How does an antibody grip a surface where greasy side chains lie among charged and polar ones? It has to cover the hydrocarbon without stranding polar groups away from water. That is the problem posed by our target, a bacterial addiction module toxin of the RelE/StbE family, at a site spanning helices, strands and loops.

Here is the target: MPAKYLSTDKSVQKQLKKLPLHINEKVIKVLSVIQENPLSGVRLHGDLKNYYKFRVGDYRIIYKFDKTLSIVEILKVEHRQGVYR

And here is the starting antibody Fv: VH: DVQLQESGPSLVKPSQTLSLTCSVTGDSIKNNINSWIRKFPGNRLEYMGYVLTKGKIRYNPSLKSRISITRDTSKNQYYLDLNSVTTEDTATYYCANNAFAYWGQGTLVTVSA VL: DIVLTQSPATLSVTPGNSVSLSCRASQSVYLFLHWYQQKSHESPRLLIKYIKKLESGIPSRFSGSGSGTDFTLSINSVETEDFGMYFCQQSFSFPFTFGGGTKLEIK

Predicted structure:
């Protein structure tokens, strides 16, 4: 079920500006995939209900899906370092 | 079928508060992004702000502390208050939802002494 | 704020011909670019969301393309009902902003 709305916050916007060009292009494609199917990401563990991650090469996108509002909120685009919080 | 309708005064004096109501039928405002947008003379559109829930509100910084967007889910209405208006606030005001897929008819508000 | 610059300001066309309308962003808005039509005395109507996704009920003669900072709305075989104002809008960075519009008028 596609999401009606896709949003970013200020920190994500800064992260996107710093990405290498070829990663940026892949992220754009993945954001479209996430919007078309918000449940395609991997759910995060524990108390992070409705939070997902989606791998893009050496990077990952952390997002939240609000099913009632049909909104995907992009929360982080970060290098996969094993640090997760 | 979702419908939005703006209501409120068509004339407001400078320094007063402009208050508008958006009445929604066909869906609950709890299920949608509830936005206010205005169109100035000369076809310039400005996104004023939105409310999702009581704690998730975003206002255009250009309006600073002059703007307040609130809602009443029991009446299925949401509201715009714009304080300390000037003639530069003369515009057609629209309410909109669902990432701007549904817009009200628009209401012209003139600010004049 | 992200500035969206639309060109041309006015575009005159004979019905049946095709046109392209330009929107340029002051910084990348990624896929977060949308197109609206507003006819005289009507509210804006969403045509295309996220660069190229046609909204339900919009004729297939409308299409969108572009990436990053440069975006195009194309109308294949313009019909008389298509005349009016066209706006691009970004939803990448709040406050969301609109372009200044392109007026599509009969030649």
């Amino acid at each position: 079920m596609p999401a009606k709305y896709l949003s970013t916050d200020k920190s994500v916007q800064k992260q996107l500006k710093k990405l290498p060009l070829h990663i940026n292009e892949k992220v754009i494609k993945v954001l479209s995939v996430i919007q078309e199917n918000p449940l395609s990401g991997v759910r995060l563990h524990g108390d992070l209900k409705n939070y997902y991650k989606f791998r893009v090469g050496d990077y990952r996108i952390i997002y939240k899906f609000d099913k009632t509002l049909s909104i995907v909120e992009i929360l982080k685009v970060e290098h996969r370092q094993g640090v997760y919080r | 079928d979702v419908q939005l309708q703006e209501s409120g005064p068509s004339l407001v004096k400078p320094s007063q508060t402009l208050s508008l109501t958006c009445s929604v039928t066909g869906d609950s405002i709890k299920n949608n992004i509830n936005s206010w947008i205005r169109k100035f003379p000369g076809n310039r559109l400005e996104y004023m702000g939105y409310v999702l829930t009581k704690g998730k509100i975003r206002y255009n910084p250009s309006l600073k502390s002059r703007i307040s967007i609130t809602r009443d889910t029991s009446k299925n209405q949401y509201y715009l208050d714009l304080n300390s208006v000037t003639t530069e606030d003369t515009a057609t005001y629209y309410c909109a939802n669902n990432a701007f897929a549904y817009w009200g008819q628009g209401t012209l508000v003139t600010v004049s002494a | 704020d992200i500035v969206l610059t639309q060109s041309p300001a006015t575009l005159s066309v004979t019905p049946g011909n095709s046109v392209s309308l330009s929107c340029r962003a002051s910084q990348s808005v990624y896929l977060f670019l949308h197109w609206y039509q507003q006819k005289s005395h009507e509210s804006p109507r969403l045509l295309i969301k996220y660069i190229k996704k046609l909204e339900s009920g919009i004729p297939s003669r409308f299409s969108g393309s572009g990436s990053g900072t440069d975006f195009t709305l194309s109308i294949n075989s313009v019909e008389t009902e298509d005349f009016g104002m066209y706006f691009c809008q970004q939803s990448f960075s709040f406050p969301f902003t609109f372009g200044g519009g392109t007026k599509l008028e009969i030649k």

Numbering runs sequentially along each chain, with VH and VL marking the antibody's residues. Every structure and binding outcome we discuss comes from computation, and none has been measured. Each step is compared with the best design so far, which we call the baseline.

## Step 1: VL Tyr50

We begin with VL tyrosine 50 to asparagine, which is predicted to weaken binding greatly. The tyrosine hydrogen-bonds to the backbone of target Leu6 and rests against target Leu6 and Gln35. Asparagine is probably too short to do the same, though the variant has no reliable pose to inspect.

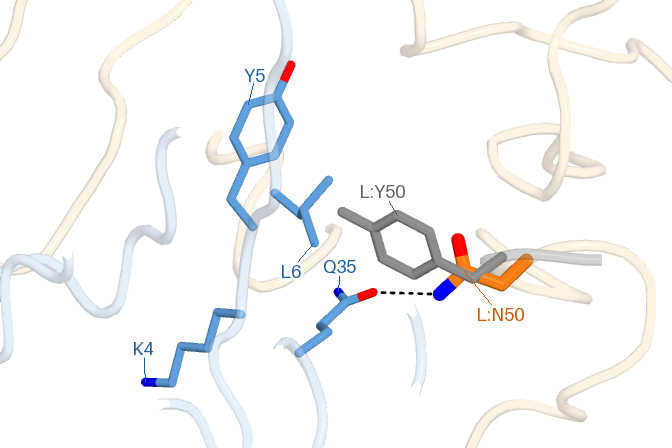
VL tyrosine 50 (gray, the old side chain) to asparagine (orange, the new), with target Leu6 and Gln35 in blue. Throughout, dashed lines are the polar contacts of just the one model drawn; the discussion ignores those that don't recur across predictions.

## Step 2: VL Phe92

With VL phenylalanine 92 to asparagine, the antibody is predicted to bind far worse. Phe92 lies against target Gln13 and Leu16, while its backbone hydrogen-bonds to target Thr8 and Gln13. The variant's placement is uncertain, but asparagine has the same backbone groups, so the missing ring is the likely cause.

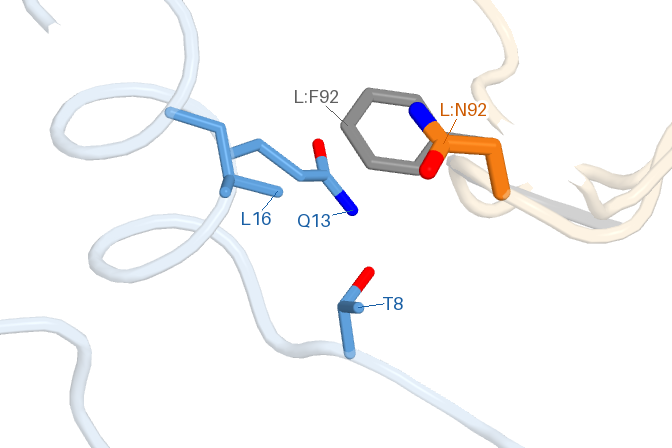
VL phenylalanine 92 to asparagine, overlaid on the baseline pose beside target Thr8, Gln13 and Leu16.

## Step 3: VL Leu31

VL leucine 31 to aspartate is predicted to destabilize the complex severely. This leucine touches two others, the target's Leu6 and Leu31. No dependable pose emerges, plausibly because burying a carboxylate against hydrocarbon strips away its water and offers nothing in return.

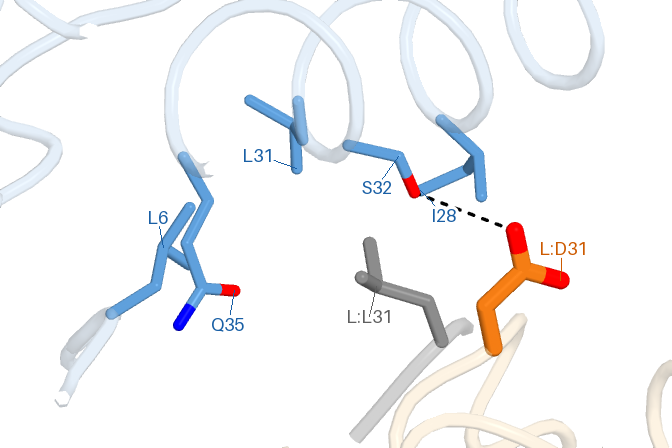
VL leucine 31 to aspartate, near target Leu6, Ile28 and Leu31.

## Step 4: VH Ile33 and VL Tyr50

Now we pair VH isoleucine 33 to threonine with VL tyrosine 50 to arginine, and predicted binding is much weaker. Ile33 normally nestles against target Tyr5 and Ile71, while Tyr50 holds the target's Leu6 backbone. Both replacements add polarity, but they arrive together and the pose is unresolved, so we cannot divide the blame.

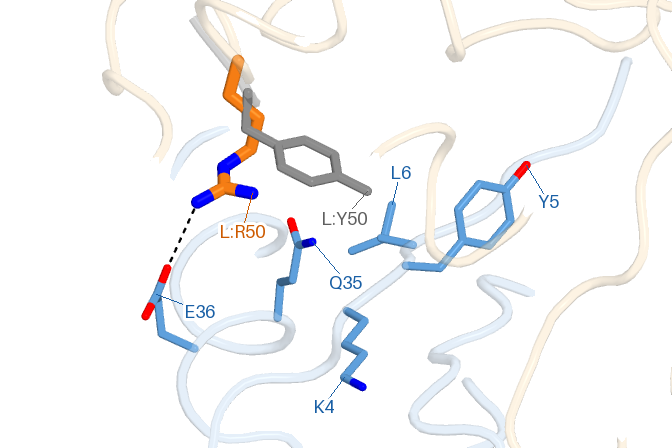
VL tyrosine 50 to arginine, near target Leu6, Gln35 and Glu36.

## Step 5: VL Leu31

VL leucine 31 to phenylalanine is predicted to stabilize the complex greatly. The side chain leaves target Leu6 and lies along a target helix, touching Ile28, Leu31 and Ser32. Its VL neighbours lose some packing: Tyr30 with target Asn24, Phe32 with target Thr8, and Tyr50 with target Leu6. Broader coverage of the helix appears to outweigh those losses. Phe31 enters the baseline.

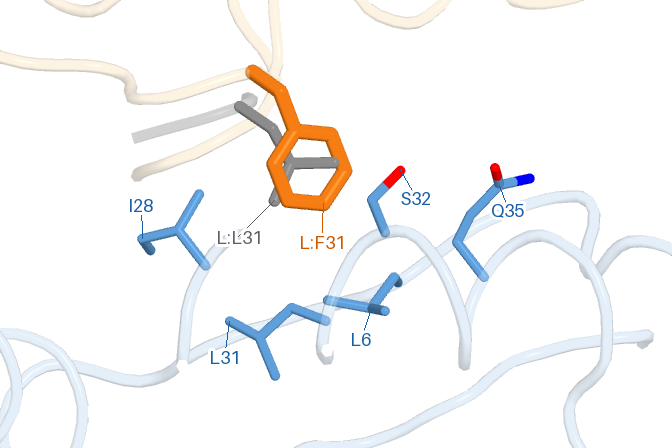
VL leucine 31 to phenylalanine, with target Leu6, Ile28, Leu31 and Ser32.

## Step 6: VL Val29

After VL valine 29 to isoleucine, the design is predicted to bind better. Neither residue keeps a steady hold on the target, and VL Phe92 loses packing against target Thr8, so the contacts do not explain the gain. We carry Ile29 forward.

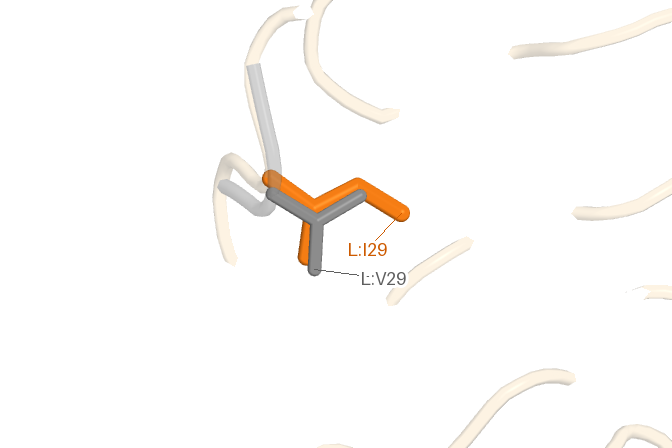
VL valine 29 to isoleucine, with no target residue near enough to draw.

## Step 7: VL Phe31

Returning VL phenylalanine 31 to leucine is predicted to weaken binding. Leucine regains target Leu6 but lets go of target Ile28. VL Tyr30 and Phe32 recover contacts, while VH Leu52 loses target Ile71 and VH Asn98 loses its hydrogen bond to target Lys4. Reaching Ile28 again seems useful, and Phe31 stays.

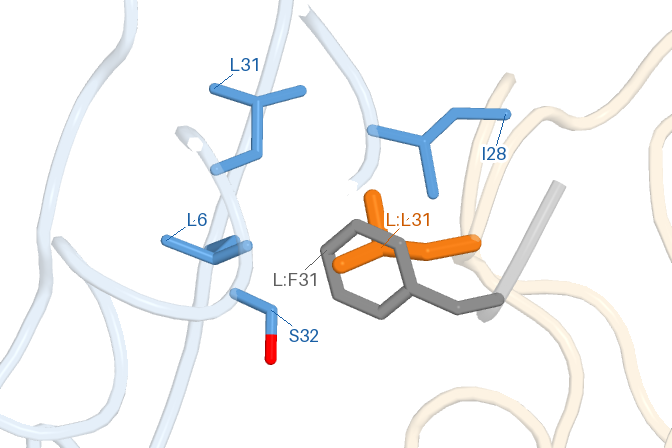
VL phenylalanine 31 to leucine, beside target Leu6, Ile28, Leu31 and Ser32.

## Step 8: VL Tyr30 and Tyr50

Together, VL tyrosine 30 to phenylalanine and VL tyrosine 50 to phenylalanine are predicted to destabilize the complex sharply. In this baseline, Tyr30 hydrogen-bonds to target Asn24, and Tyr50 to the target's Leu6 backbone. Removing just two hydroxyls leaves no trustworthy pose. At least one probably matters, but we cannot say which.

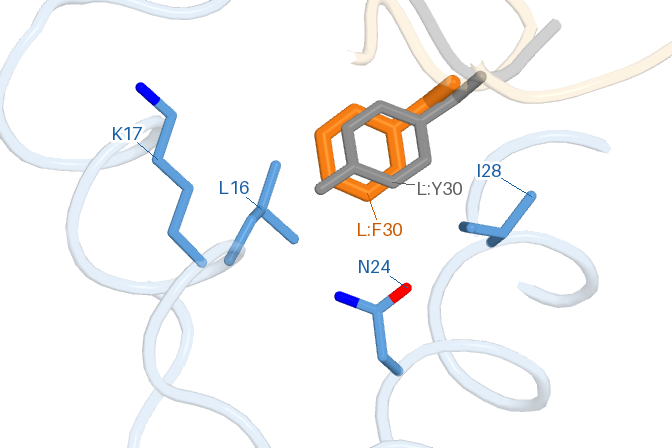
VL tyrosine 30 to phenylalanine, near target Leu16, Asn24 and Ile28.

## Step 9: VL Tyr50

Take VL tyrosine 50 to glutamine, and the antibody is predicted to bind much worse. Glutamine hydrogen-bonds to target Gln35, but the ring's packing there and the bond to the target's Leu6 backbone are gone. VH Leu52 also shifts from target Ile71 to Leu69. Apparently a hydrogen bond elsewhere cannot substitute for a rigid ring presenting its hydroxyl to the strand.

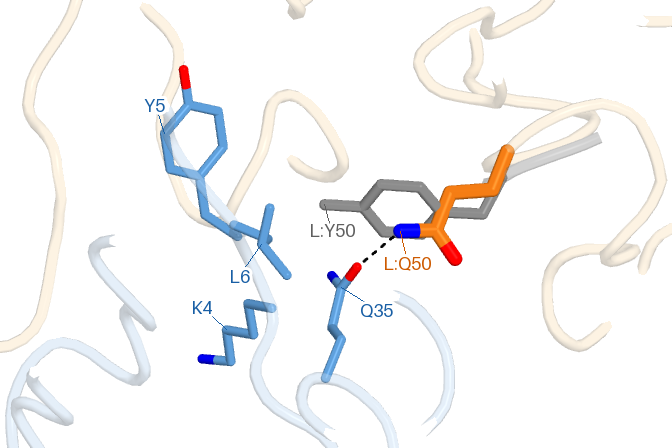
VL tyrosine 50 to glutamine, with target Leu6 and Gln35.

## Step 10: VL Ser93

VL serine 93 to arginine is predicted to weaken binding substantially. The small serine hydrogen-bonds to target Gln13. A long, charged arginine may crowd that spot, although the variant cannot be placed well enough to check.

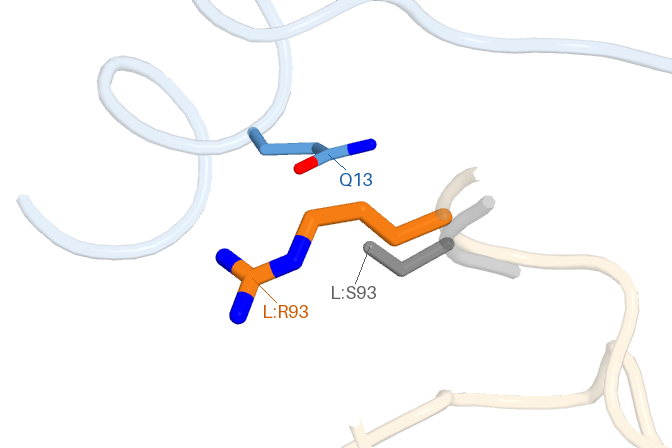
VL serine 93 to arginine, beside target Gln13.

## Step 11: VL Tyr30

For VL tyrosine 30 to lysine, the prediction is a far less stable complex. Tyr30 leans on target Ile28 as well as bonding to target Asn24. The lysine variant finds no convincing pose, and its flexible, charged chain is presumably a poor stand-in for a flat ring.

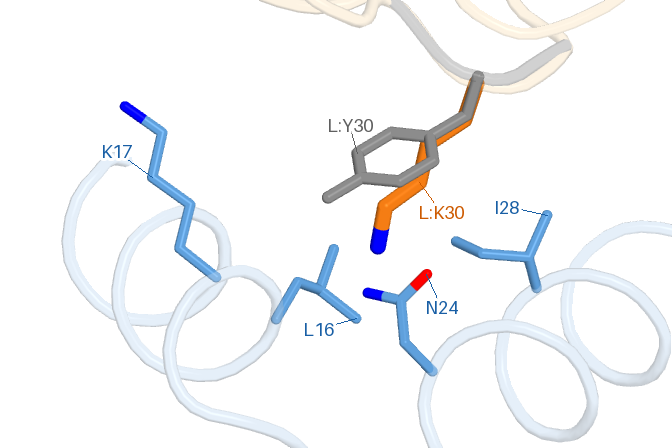
VL tyrosine 30 to lysine, overlaid on the baseline pose near target Leu16, Lys17, Asn24 and Ile28.

## Step 12: VL Phe32

Changing VL phenylalanine 32 to proline is predicted to destabilize the complex heavily. Phe32 covers target Leu6. Proline removes the aromatic ring and constrains the loop's backbone, and either could explain why no clear binding arrangement remains.

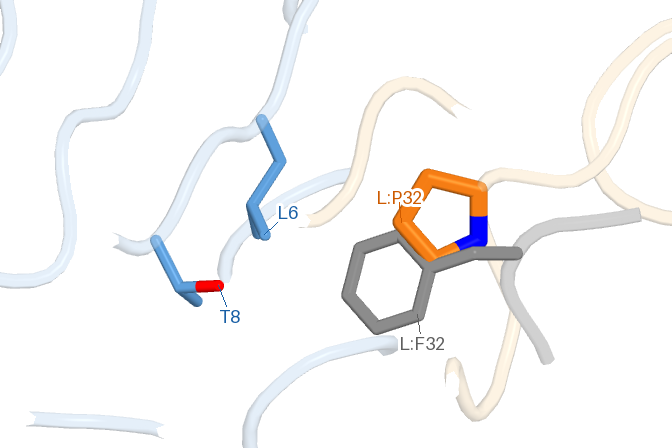
VL phenylalanine 32 to proline, with target Leu6 and Thr8.

## Step 13: VH Asn32 and VL Phe31

A design combining VH asparagine 32 to glutamate with VL phenylalanine 31 to valine is predicted to bind worse. Asn32 only grazes target Leu69, whereas glutamate forms a salt bridge with target Lys4. Valine keeps target Ile28 but loses target Leu31 and Ser32. Lost helix coverage may outweigh both the salt bridge and some packing gained elsewhere, though neither replacement is tested alone.

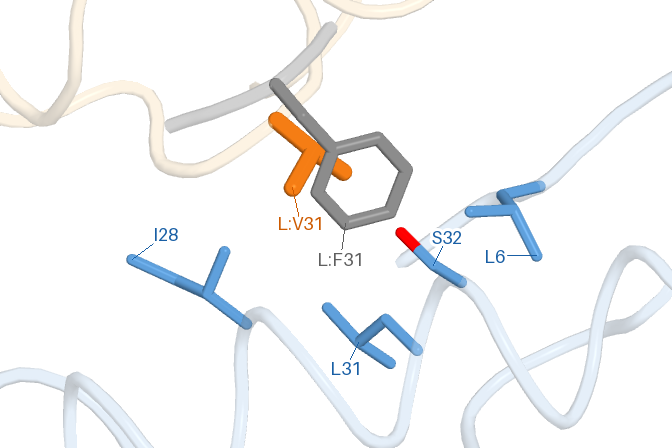
VL phenylalanine 31 to valine, near target Ile28, Leu31 and Ser32.

## Step 14: VL Tyr30

VL tyrosine 30 to leucine is predicted to weaken binding greatly. Leucine could suit target Ile28, but its side chain cannot hydrogen-bond to target Asn24, and the pose becomes uncertain. Taken with lysine, this suggests that the position needs a broad aromatic group.

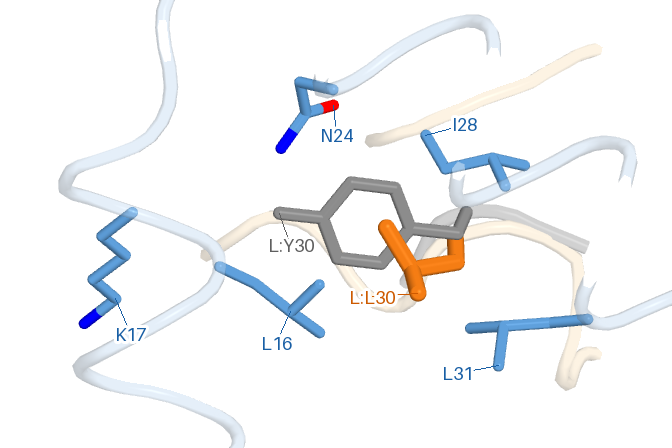
VL tyrosine 30 to leucine, beside target Leu16, Asn24 and Ile28.

## Step 15: VL Phe96

With VL phenylalanine 96 to valine, the design is predicted to bind far worse. Phe96 presses against target Tyr5, which the shorter valine scarcely reaches. VH Ala99 also loses target Lys4, while VH Leu52 gains target Leu69. The ring's reach seems to support this part of the interface.

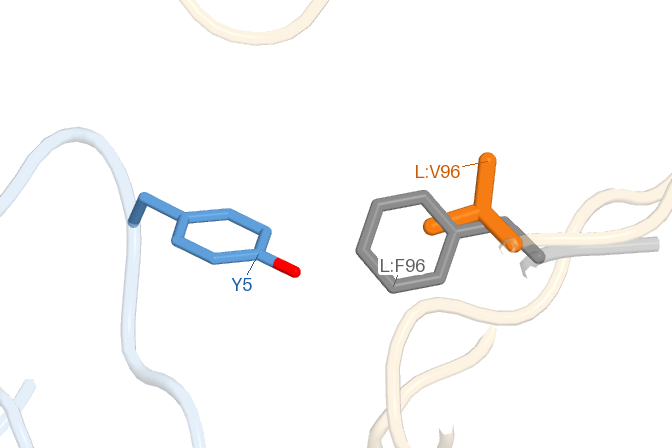
VL phenylalanine 96 to valine, next to target Tyr5.

## Step 16: VL Tyr30 and Phe31

VL tyrosine 30 to tryptophan, together with VL phenylalanine 31 to leucine, is predicted to strengthen binding. Tryptophan gives up the hydrogen bond to target Asn24 but spreads across target Leu16, Asn24, Val27 and Ile28. Leucine sits against target Leu6, Leu31 and Ser32. Further packing appears between VH Leu52 and target Leu69, VL Phe32 and target Thr8, and VL Tyr50 and target Leu6.

Recall that leucine alone is unfavorable on this same baseline in step 7. That points to tryptophan as the source of the gain, probably through its larger hydrophobic face. We keep both replacements.

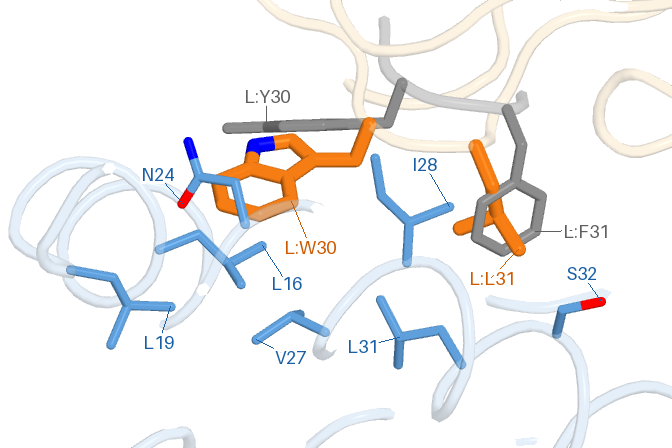
VL tyrosine 30 to tryptophan and phenylalanine 31 to leucine, with target Leu16, Asn24, Val27, Ile28, Leu31 and Ser32.

## What the target wants

Step 16 gives our best design: VH: DVQLQESGPSLVKPSQTLSLTCSVTGDSIKNNINSWIRKFPGNRLEYMGYVLTKGKIRYNPSLKSRISITRDTSKNQYYLDLNSVTTEDTATYYCANNAFAYWGQGTLVTVSA VL: DIVLTQSPATLSVTPGNSVSLSCRASQSIWLFLHWYQQKSHESPRLLIKYIKKLESGIPSRFSGSGSGTDFTLSINSVETEDFGMYFCQQSFSFPFTFGGGTKLEIK

It differs from the start only by VL Ile29 and Trp30, yet is predicted to bind far better, with a confidently modelled interface.

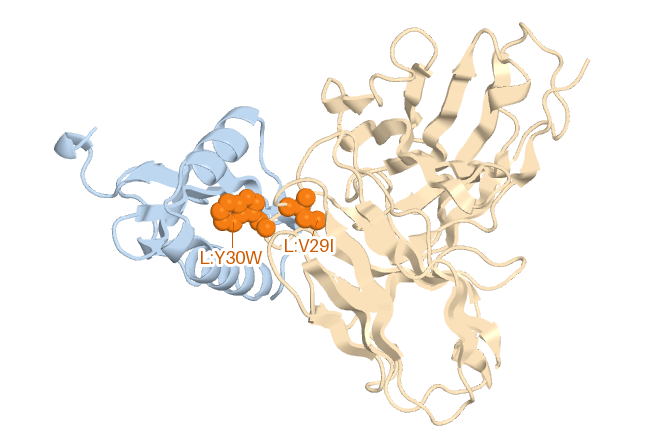
The final complex, with the target pale blue, the antibody pale orange, and the changed side chains, VL Ile29 and Trp30, as orange spheres.

The predictions favor an interface carried largely by VL aromatics: Trp30 across target Leu16 and the helix bearing Ile28, Phe32 on target Leu6, Phe92 on target Gln13 and Leu16, and Phe96 on target Tyr5. At VL 50 they favor tyrosine, which reaches the target's backbone. VL 31 does best with a sizeable hydrophobic residue: phenylalanine beats leucine beside Tyr30, but is untested beside Trp30. Isoleucine is preferred at VL 29, for reasons we cannot see.

Around this core, VH Ile33 and Leu52 meet target Ile71, VH Asn98 and Ala99 meet target Lys4, and VL Lys53 pairs with target Glu36, though no step isolates their contributions.

The predictions argue against shrinking the aromatic rings, putting charge at VL 30 or 31, or replacing VL Ser93 with arginine. They favor keeping broad, close packing over trading it for a new hydrogen bond or salt bridge.